Q: How does a small helical binder grip a surface crowded with arginine and lysine, where nonpolar patches lie among charges and exposed backbone? That is the problem posed by this NadR/Ttd14 AAA domain-containing protein from a marine sediment metagenome.

Target: MKQLTVNILGGRGVGKTTVAMHAVAELRWLGIPTALNRGIAKFWGEEPAIVSMRVYDGRAWTPHALAELCLDTLTFLVRRRKDYVYPPGIHPDLARQWNDFDEELENMMREGRVRYKSLPGVRASVPYIVKRICEGVGYDR

Starting minibinder, 84 residues: MSEEQIARIKKLLEELAKSGNPELAKELAKAIKEFISSEPNTPESEIIQENVLDVLSFMIEAGSFEKEFIDELIDLLEELVKFQ

Here is the predicted structure of the unmutated complex.
Amino acid sequence: MKQLTVNILGGRGVGKTTVAMHAVAELRWLGIPTALNRGIAKFWGEEPAIVSMRVYDGRAWTPHALAELCLDTLTFLVRRRKDYVYPPGIHPDLARQWNDFDEELENMMREGRVRYKSLPGVRASVPYIVKRICEGVGYDR
Amino acid sequence: MSEEQIARIKKLLEELAKSGNPELAKELAKAIKEFISSEPNTPESEIIQENVLDVLSFMIEAGSFEKEFIDELIDLLEELVKFQ
């Protein structure tokens, strides 16, 4: 199998961490060594991992920095659903900040010409992520 | 007529979600590929087009037509129209 770096990008609360953690569990059950970085830790993973997954949850980047982050990687963008329900009691200013970042991230990815695969933050996205990763590492027959 | 093509694709997606009929999946794939072929291909639209085809191929291969993926596919198609 060949090594693969995977980026899971998306705004706050879209479900990107949840789908990433489930994808790691599925990959490990398949016997694919997988490391995960979840935003509050930099890179952990001194182990020889075939898949190195990174979850980024919304600090502003420049288009250039984002393009460098995603160069030669498999990148997923987890988009906020149209029917997304914000946490009860969320301040309207914070909800607005989350929406503004969604647009900012997508604009930066467009400006940086970042190649990515788009998906919703739902359970059904886990098989999609796993399938694309398996293809990328040359897993299976 | 991009609006007419999108309306047809949305109708096919709704029917496919209800029935799971594989004949509708074939018709949907044909309609989406015809729509993409009829539109100019720009660097911006190319990424969106690839995503439309990737989501579609996954849904067909998995036999899974969940509402959330249907909504994502519709959102991508509507974005593609904006770059026409």
């Amino acid at each position: 199998m060949k090594q693969l770096t995977v980026n899971i990008l998306g705004g706050r609360g879209v479900g990107k961490t949840t789908v990433a953690m489930h994808a790691v569990a599925e990959l490990r059950w398949l016997g694919i060594p997988t490391a995960l970085n979840r935003g509050i830790a930099k890179f952990w993973g001194e182990e020889p991992a075939i898949v190195s997954m990174r979850v980024y949850d919304g600090r502003a980047w420049t288009p250039h920095a984002l393009a460098e982050l995603c160069l030669d990687t498999l990148t997923f963008l987890v988009r906020r659903r149209k029917d997304y329900v914000y946490p009860p009691g969320i301040h309207p200013d914070l909800a607005r900040q989350w929406n503004d970042f969604d647009e900012e991230l997508e604009n930066m990815m467009r400006e940086g010409r970042v190649r990515y695969k788009s998906l919703p933050g739902v359970r059904a996205s886990v098989p999609y992520i796993v399938k694309r990763i398996c293809e990328g590492v040359g897993y299976d027959r | 007529m991009s609006e007419e093509q999108i309306a047809r694709i949305k109708k096919l997606l709704e029917e496919l979600a209800k029935s799971g009929n594989p004949e509708l999946a074939k018709e949907l794939a044909k309609a989406i590929k015809e729509f993409i072929s009829s539109e100019p291909n720009t660097p911006e639209s190319e990424i969106i087009q690839e995503n439309v085809l990737d989501v579609l191929s996954f849904m067909i291969e998995a036999g899974s037509f969940e509402k959330e993926f249907i909504d994502e596919l519709i959102d991508l198609l509507e974005e593609l129209v904006k770059f026409q």

A: Shape, charge and hydrogen bonding all have to be weighed. Every structure and binding outcome here is computed, with no experiment behind it. Each design applies swaps to the current lead, initially the starting binder.

Q: What does N to S at position 51, in helix 3, do?

A: The starting binder has no reliable placement, so N51 has no assignable partners. Predicted affinity decreases. The variant cannot be placed reliably either, leaving no contacts to explain why.

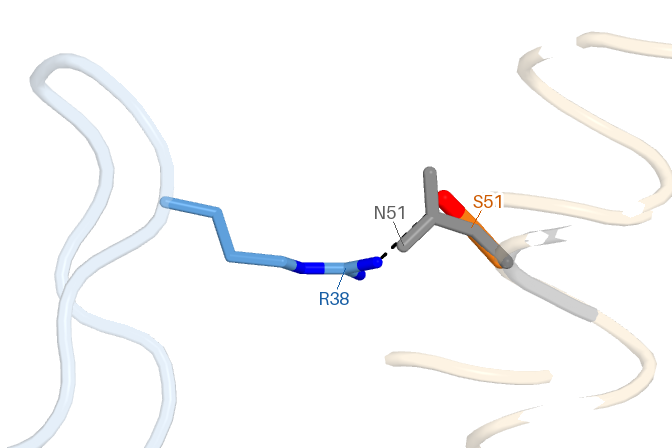
N to S at position 51 near target R38, with the old binder laid onto the new pose; the old side chain is gray, the new one orange and target residues blue. Dashes in these pictures mark polar contacts in a single prediction; some don't hold up in repeat predictions, and the text doesn't count them.

Q: And E to H at position 72, in helix 4?

A: E72 likewise has no dependable contacts. This design is predicted to bind far more tightly and becomes the current lead. H72 rests against target S118, L119 and P120 and hydrogen bonds to S118, including its backbone. The ring probably anchors the binder by combining packing with directional bonds.

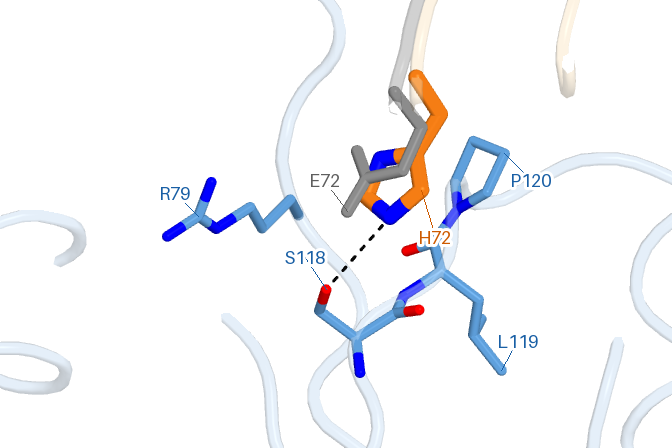
E to H at position 72, with target R79, S118, L119 and P120.

Q: What about I to R at position 47 with E to S at position 79?

A: Binder I47 lies against target R115 and Y116. Binder E79 forms a salt bridge with target R79, though it sits near target E106. The pair is expected to hurt greatly. R47 keeps target Y116 and hydrogen bonds to it but leaves R115, while S79 only grazes target R79. Binder N51 loses its bond to the Y116 backbone, and binder E61 leaves target K131. The missing salt bridge may contribute, but neither swap is isolated.

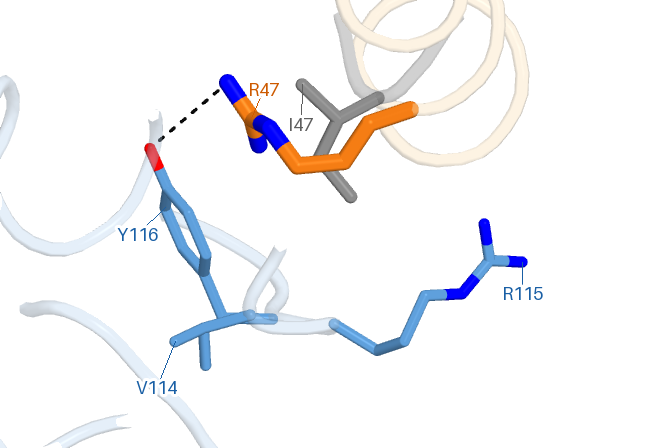
I to R at position 47, with target V114, R115 and Y116.

Q: How does V to L at position 55 fare?

A: V55, in helix 3, scarcely reaches target S118 and Y128. Predicted affinity increases, making this the current lead. L55 packs against Y128, suggesting that extra reach pays, even though binder E61 and F69 lose contact with target K131 and Y128, respectively.

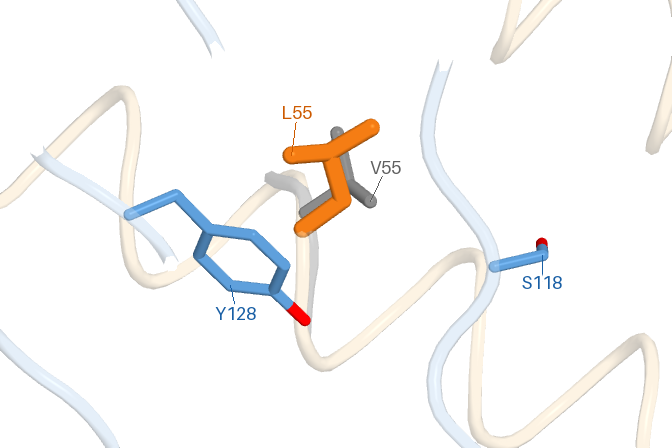
V to L at position 55, with target S118 and Y128.

Q: And E to T at position 66?

A: This loop residue rests on target A124. Predicted affinity is about unchanged, so the lead stays. T66 only brushes A124, while binder E68 gains a salt bridge with target R81, perhaps offsetting the loss.

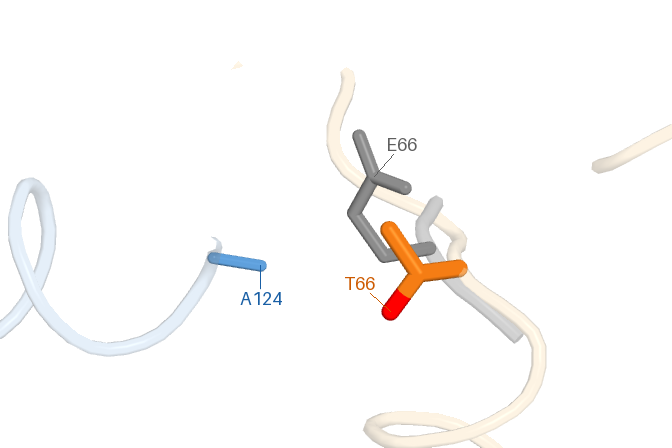
E to T at position 66, with target A124.

Q: What follows from F to K at position 58 plus E to Y at position 79?

A: F58, in helix 3, sits against target P127, Y128 and K131, and binder E79 pairs with target R79. The result is a far poorer predicted binder with no trustworthy placement. Putting lysine near target K131 and removing a salt bridge could both be costly.

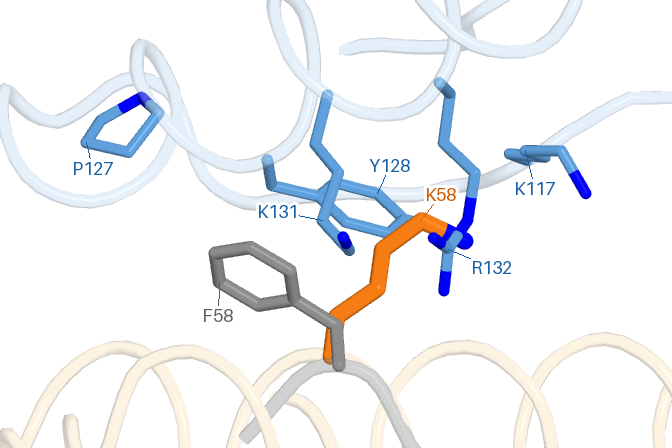
F to K at position 58, laid onto the earlier design's pose, with target K117, P127, Y128, K131 and R132.

Q: What about E to R at position 79?

A: Binder E79 has both the attraction to target R79 and the like charge of target E106 nearby. Reversing its charge is expected to hurt. The new arginine pairs with E106 but presses against the positive target R79. Binder D75 picks up a bridge to that target arginine, while binder N51 loses a hydrogen bond to target S118. An acid seems the better compromise.

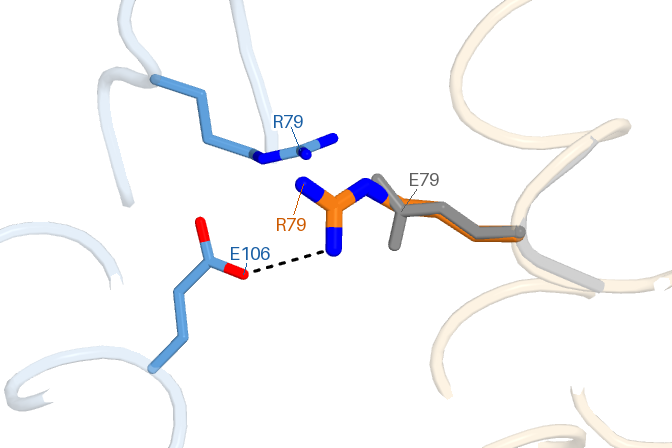
E to R at binder position 79, with target R79 and E106.

Q: And L to A at position 56 with E to P at position 66?

A: L56, in helix 3, has no lasting target contact, and E66 touches target A124. This is a better predicted binder and becomes the current lead. A56 stays off the target, P66 keeps A124, and binder F69 regains target Y128. Proline may stiffen the loop, or alanine may adjust helix packing; the credit cannot be divided.

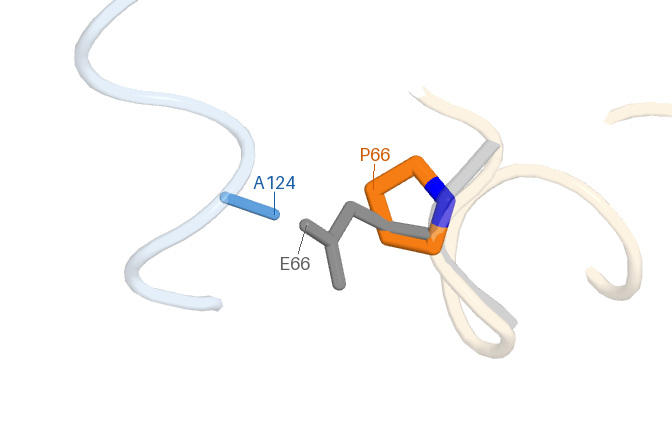
E to P at position 66, with target A124.

Q: How about F to K at position 58 with D to Y at position 75?

A: F58 covers target P127, Y128 and K131, while D75, in helix 4, forms a salt bridge with target K82. Predicted affinity decreases sharply, and the binding position becomes uncertain. Both designs containing K58 behave this way, which casts suspicion on it, though each also removes an acid.

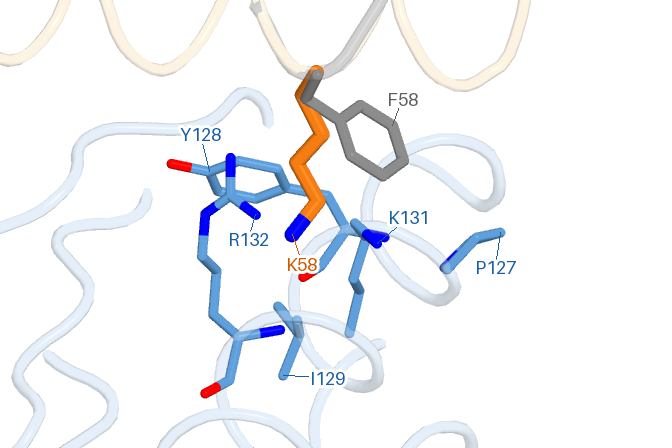
F to K at position 58, laid onto the earlier design's pose, with target P127, Y128, I129, K131 and R132.

Q: What does I to N at position 47 do?

A: I47, in helix 3, contacts target R115 and Y116. Predicted binding is much the same, and the lead keeps isoleucine. N47 stays against Y116 and bonds to its backbone, while binder N51 loses a bond to target S118. The gains and losses may cancel.

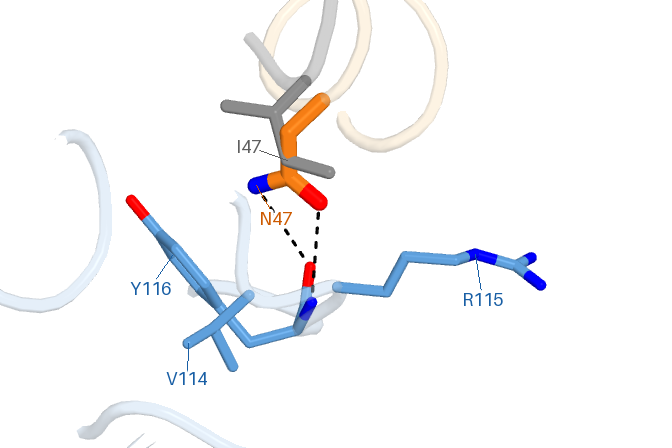
I to N at position 47, with target V114, R115 and Y116.

Q: And H to E at position 72 with L to D at position 76?

A: H72 touches target R79 and S118 through P120, hydrogen bonding to S118. L76, a turn further along, skims R79 and S118. The design is predicted to bind far more weakly. Both new acids pair with target R79, and binder E79 with target R110. E72 retains one bond to S118 but loses the backbone bond and P120. Binder E44, I47 and N51 also lose contacts with target R110, R115 and Y116, respectively. Extra salt bridges apparently cannot replace that close fit.

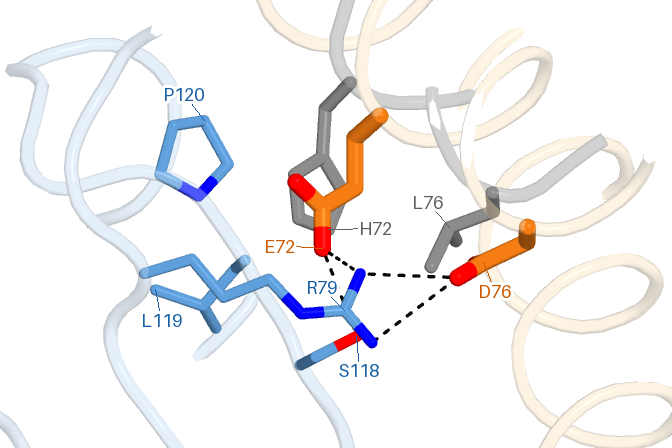
H to E at position 72 and L to D at position 76, with target R79, S118, L119 and P120.

Q: What about E to A at position 50 with D to Y at position 75?

A: E50, in helix 3, pairs with target R115, and D75 with target K82. Together the swaps are expected to hurt. A50 has no persistent partner, and Y75 hydrogen bonds to target R79 and E106. Other contacts rearrange, with gains at target R110 and losses at R115 and Y128. Giving up both original salt bridges plausibly outweighs the gains.

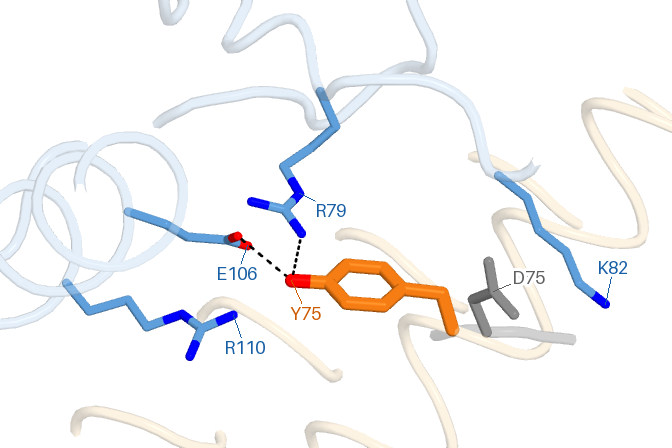
D to Y at position 75, with target R79, K82, E106 and R110.

Q: And F to H at position 69 with L to D at position 76?

A: F69, in helix 4, lies across target P120, A124, S125 and Y128, while L76 lightly touches target R79 and S118. Predicted affinity decreases greatly. H69 keeps P120 and A124 and bonds to S125 but leaves Y128. D76 pairs with target R79, and binder N51 loses bonds to target Y116 and S118. Both D76 designs disturb binder I47 and N51, so that acid may shift the binder, although it is never tested alone.

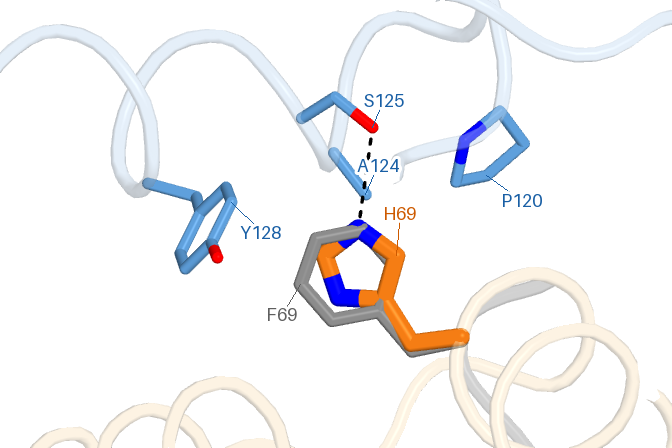
F to H at position 69, with target P120, A124, S125 and Y128.

Q: What happens with F to A at position 58?

A: The ring spans target P127, Y128 and K131. Without it, the design is a far poorer predicted binder. A58 reaches only Y128, and binder D54 stops packing there. This single swap suggests that the ring's broad nonpolar surface matters in itself.

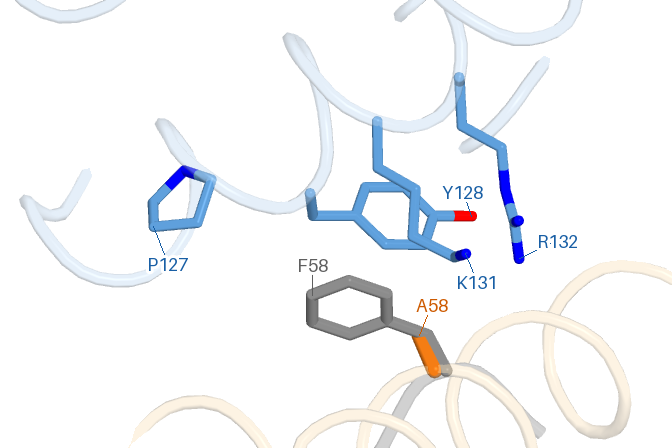
F to A at position 58, with target P127, Y128, K131 and R132.

Q: And E to M at position 68?

A: E68, in helix 4, leans on target V122. The swap is expected to hurt. M68 keeps V122 and adds packing against target R81, so the contacts do not explain the decline.

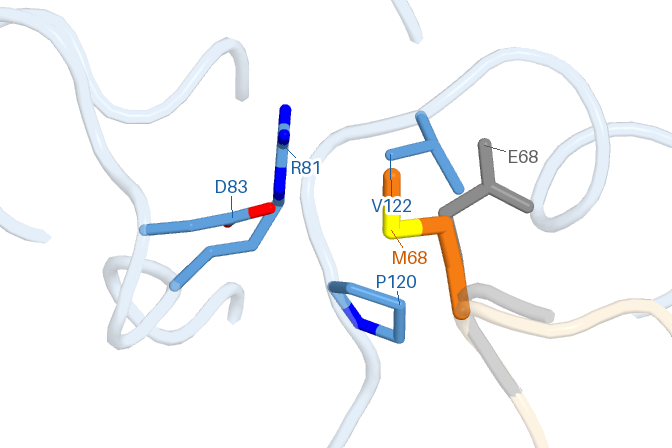
E to M at position 68, with target R81, D83, P120 and V122.

Q: How about E to A at position 44 with F to L at position 58?

A: E44, in a loop, touches target R110, and F58 meets target P127, Y128 and K131. This design is predicted to bind much more weakly. A44 loses steady contact, L58 misses P127, and binder F69 leaves Y128. Leucine may be too small, echoing alanine at 58, though the loop swap could contribute.

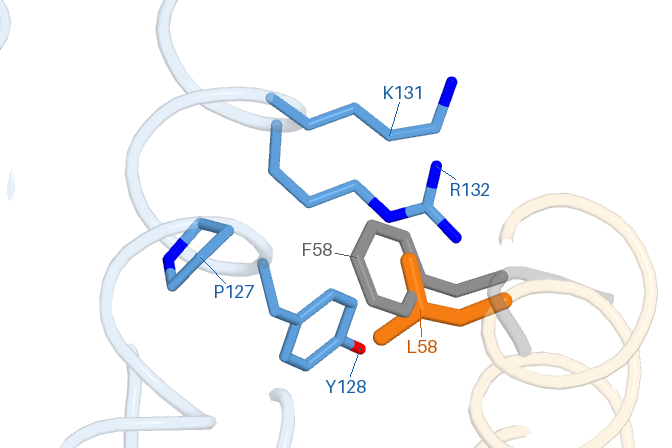
F to L at position 58, with target P127, Y128, K131 and R132.

Q: And F to L at position 69 with F to L at position 83?

A: F69 contacts target P120, A124, S125 and Y128, while F83, at the end of helix 4, has no regular target partner. Predicted affinity increases, and this becomes the current lead. L69 keeps only P120 and A124, and L83 remains uninvolved. Binder D54 and L55 gain packing on target K117 and Y128, respectively. Smaller side chains may let helix 3 settle closer, but either swap could be responsible.

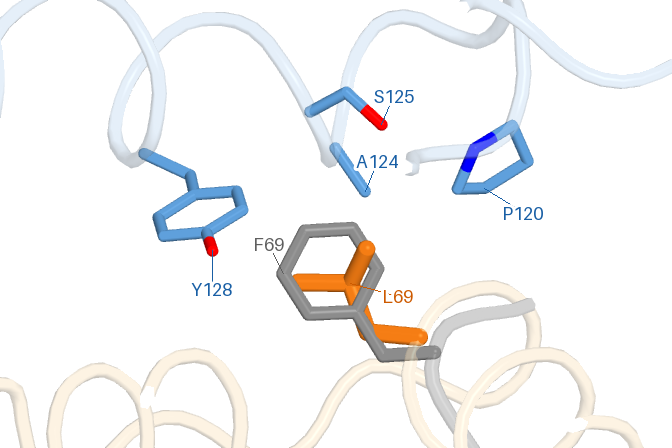
F to L at position 69, with target P120, A124, S125 and Y128.

Q: Which design is best overall?

A: That one, a far better predicted binder than the start, with a confidently modelled interface. It carries forward L55, A56, P66, L69, H72 and L83.

Final sequence: MSEEQIARIKKLLEELAKSGNPELAKELAKAIKEFISSEPNTPESEIIQENVLDLASFMIEAGSFPKELIDHLIDLLEELVKLQ

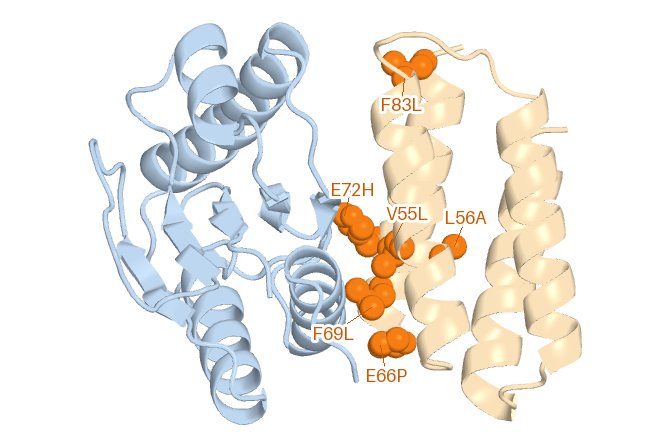
The final complex, with the target pale blue, the binder pale orange and side chains that differ from the start as orange spheres.

Q: What does this target want from a binder?

A: The predictions most clearly favor histidine at 72 against target S118 through P120, phenylalanine at 58 across target P127, Y128 and K131, and leucine at 55 reaching Y128. The best model also has binder N51 bonding to the backbone of target Y116 and S118, with binder P66 and L69 providing nonpolar contact around target A124.

Around these, the predictions favor well-placed acids: binder E50 faces target R115, D54 faces K117 and R132, D75 and E78 face K82, and E79 faces R79. Of those acids, only E79 is tested alone. Positions 47 and 66 tolerate some variation.

The predictions argue against shrinking 58, reversing the charge at 79 or putting methionine at 68. On evidence from paired swaps only, they also disfavor lysine at 58, tyrosine at 75 and aspartate at 76, even though that aspartate adds a salt bridge.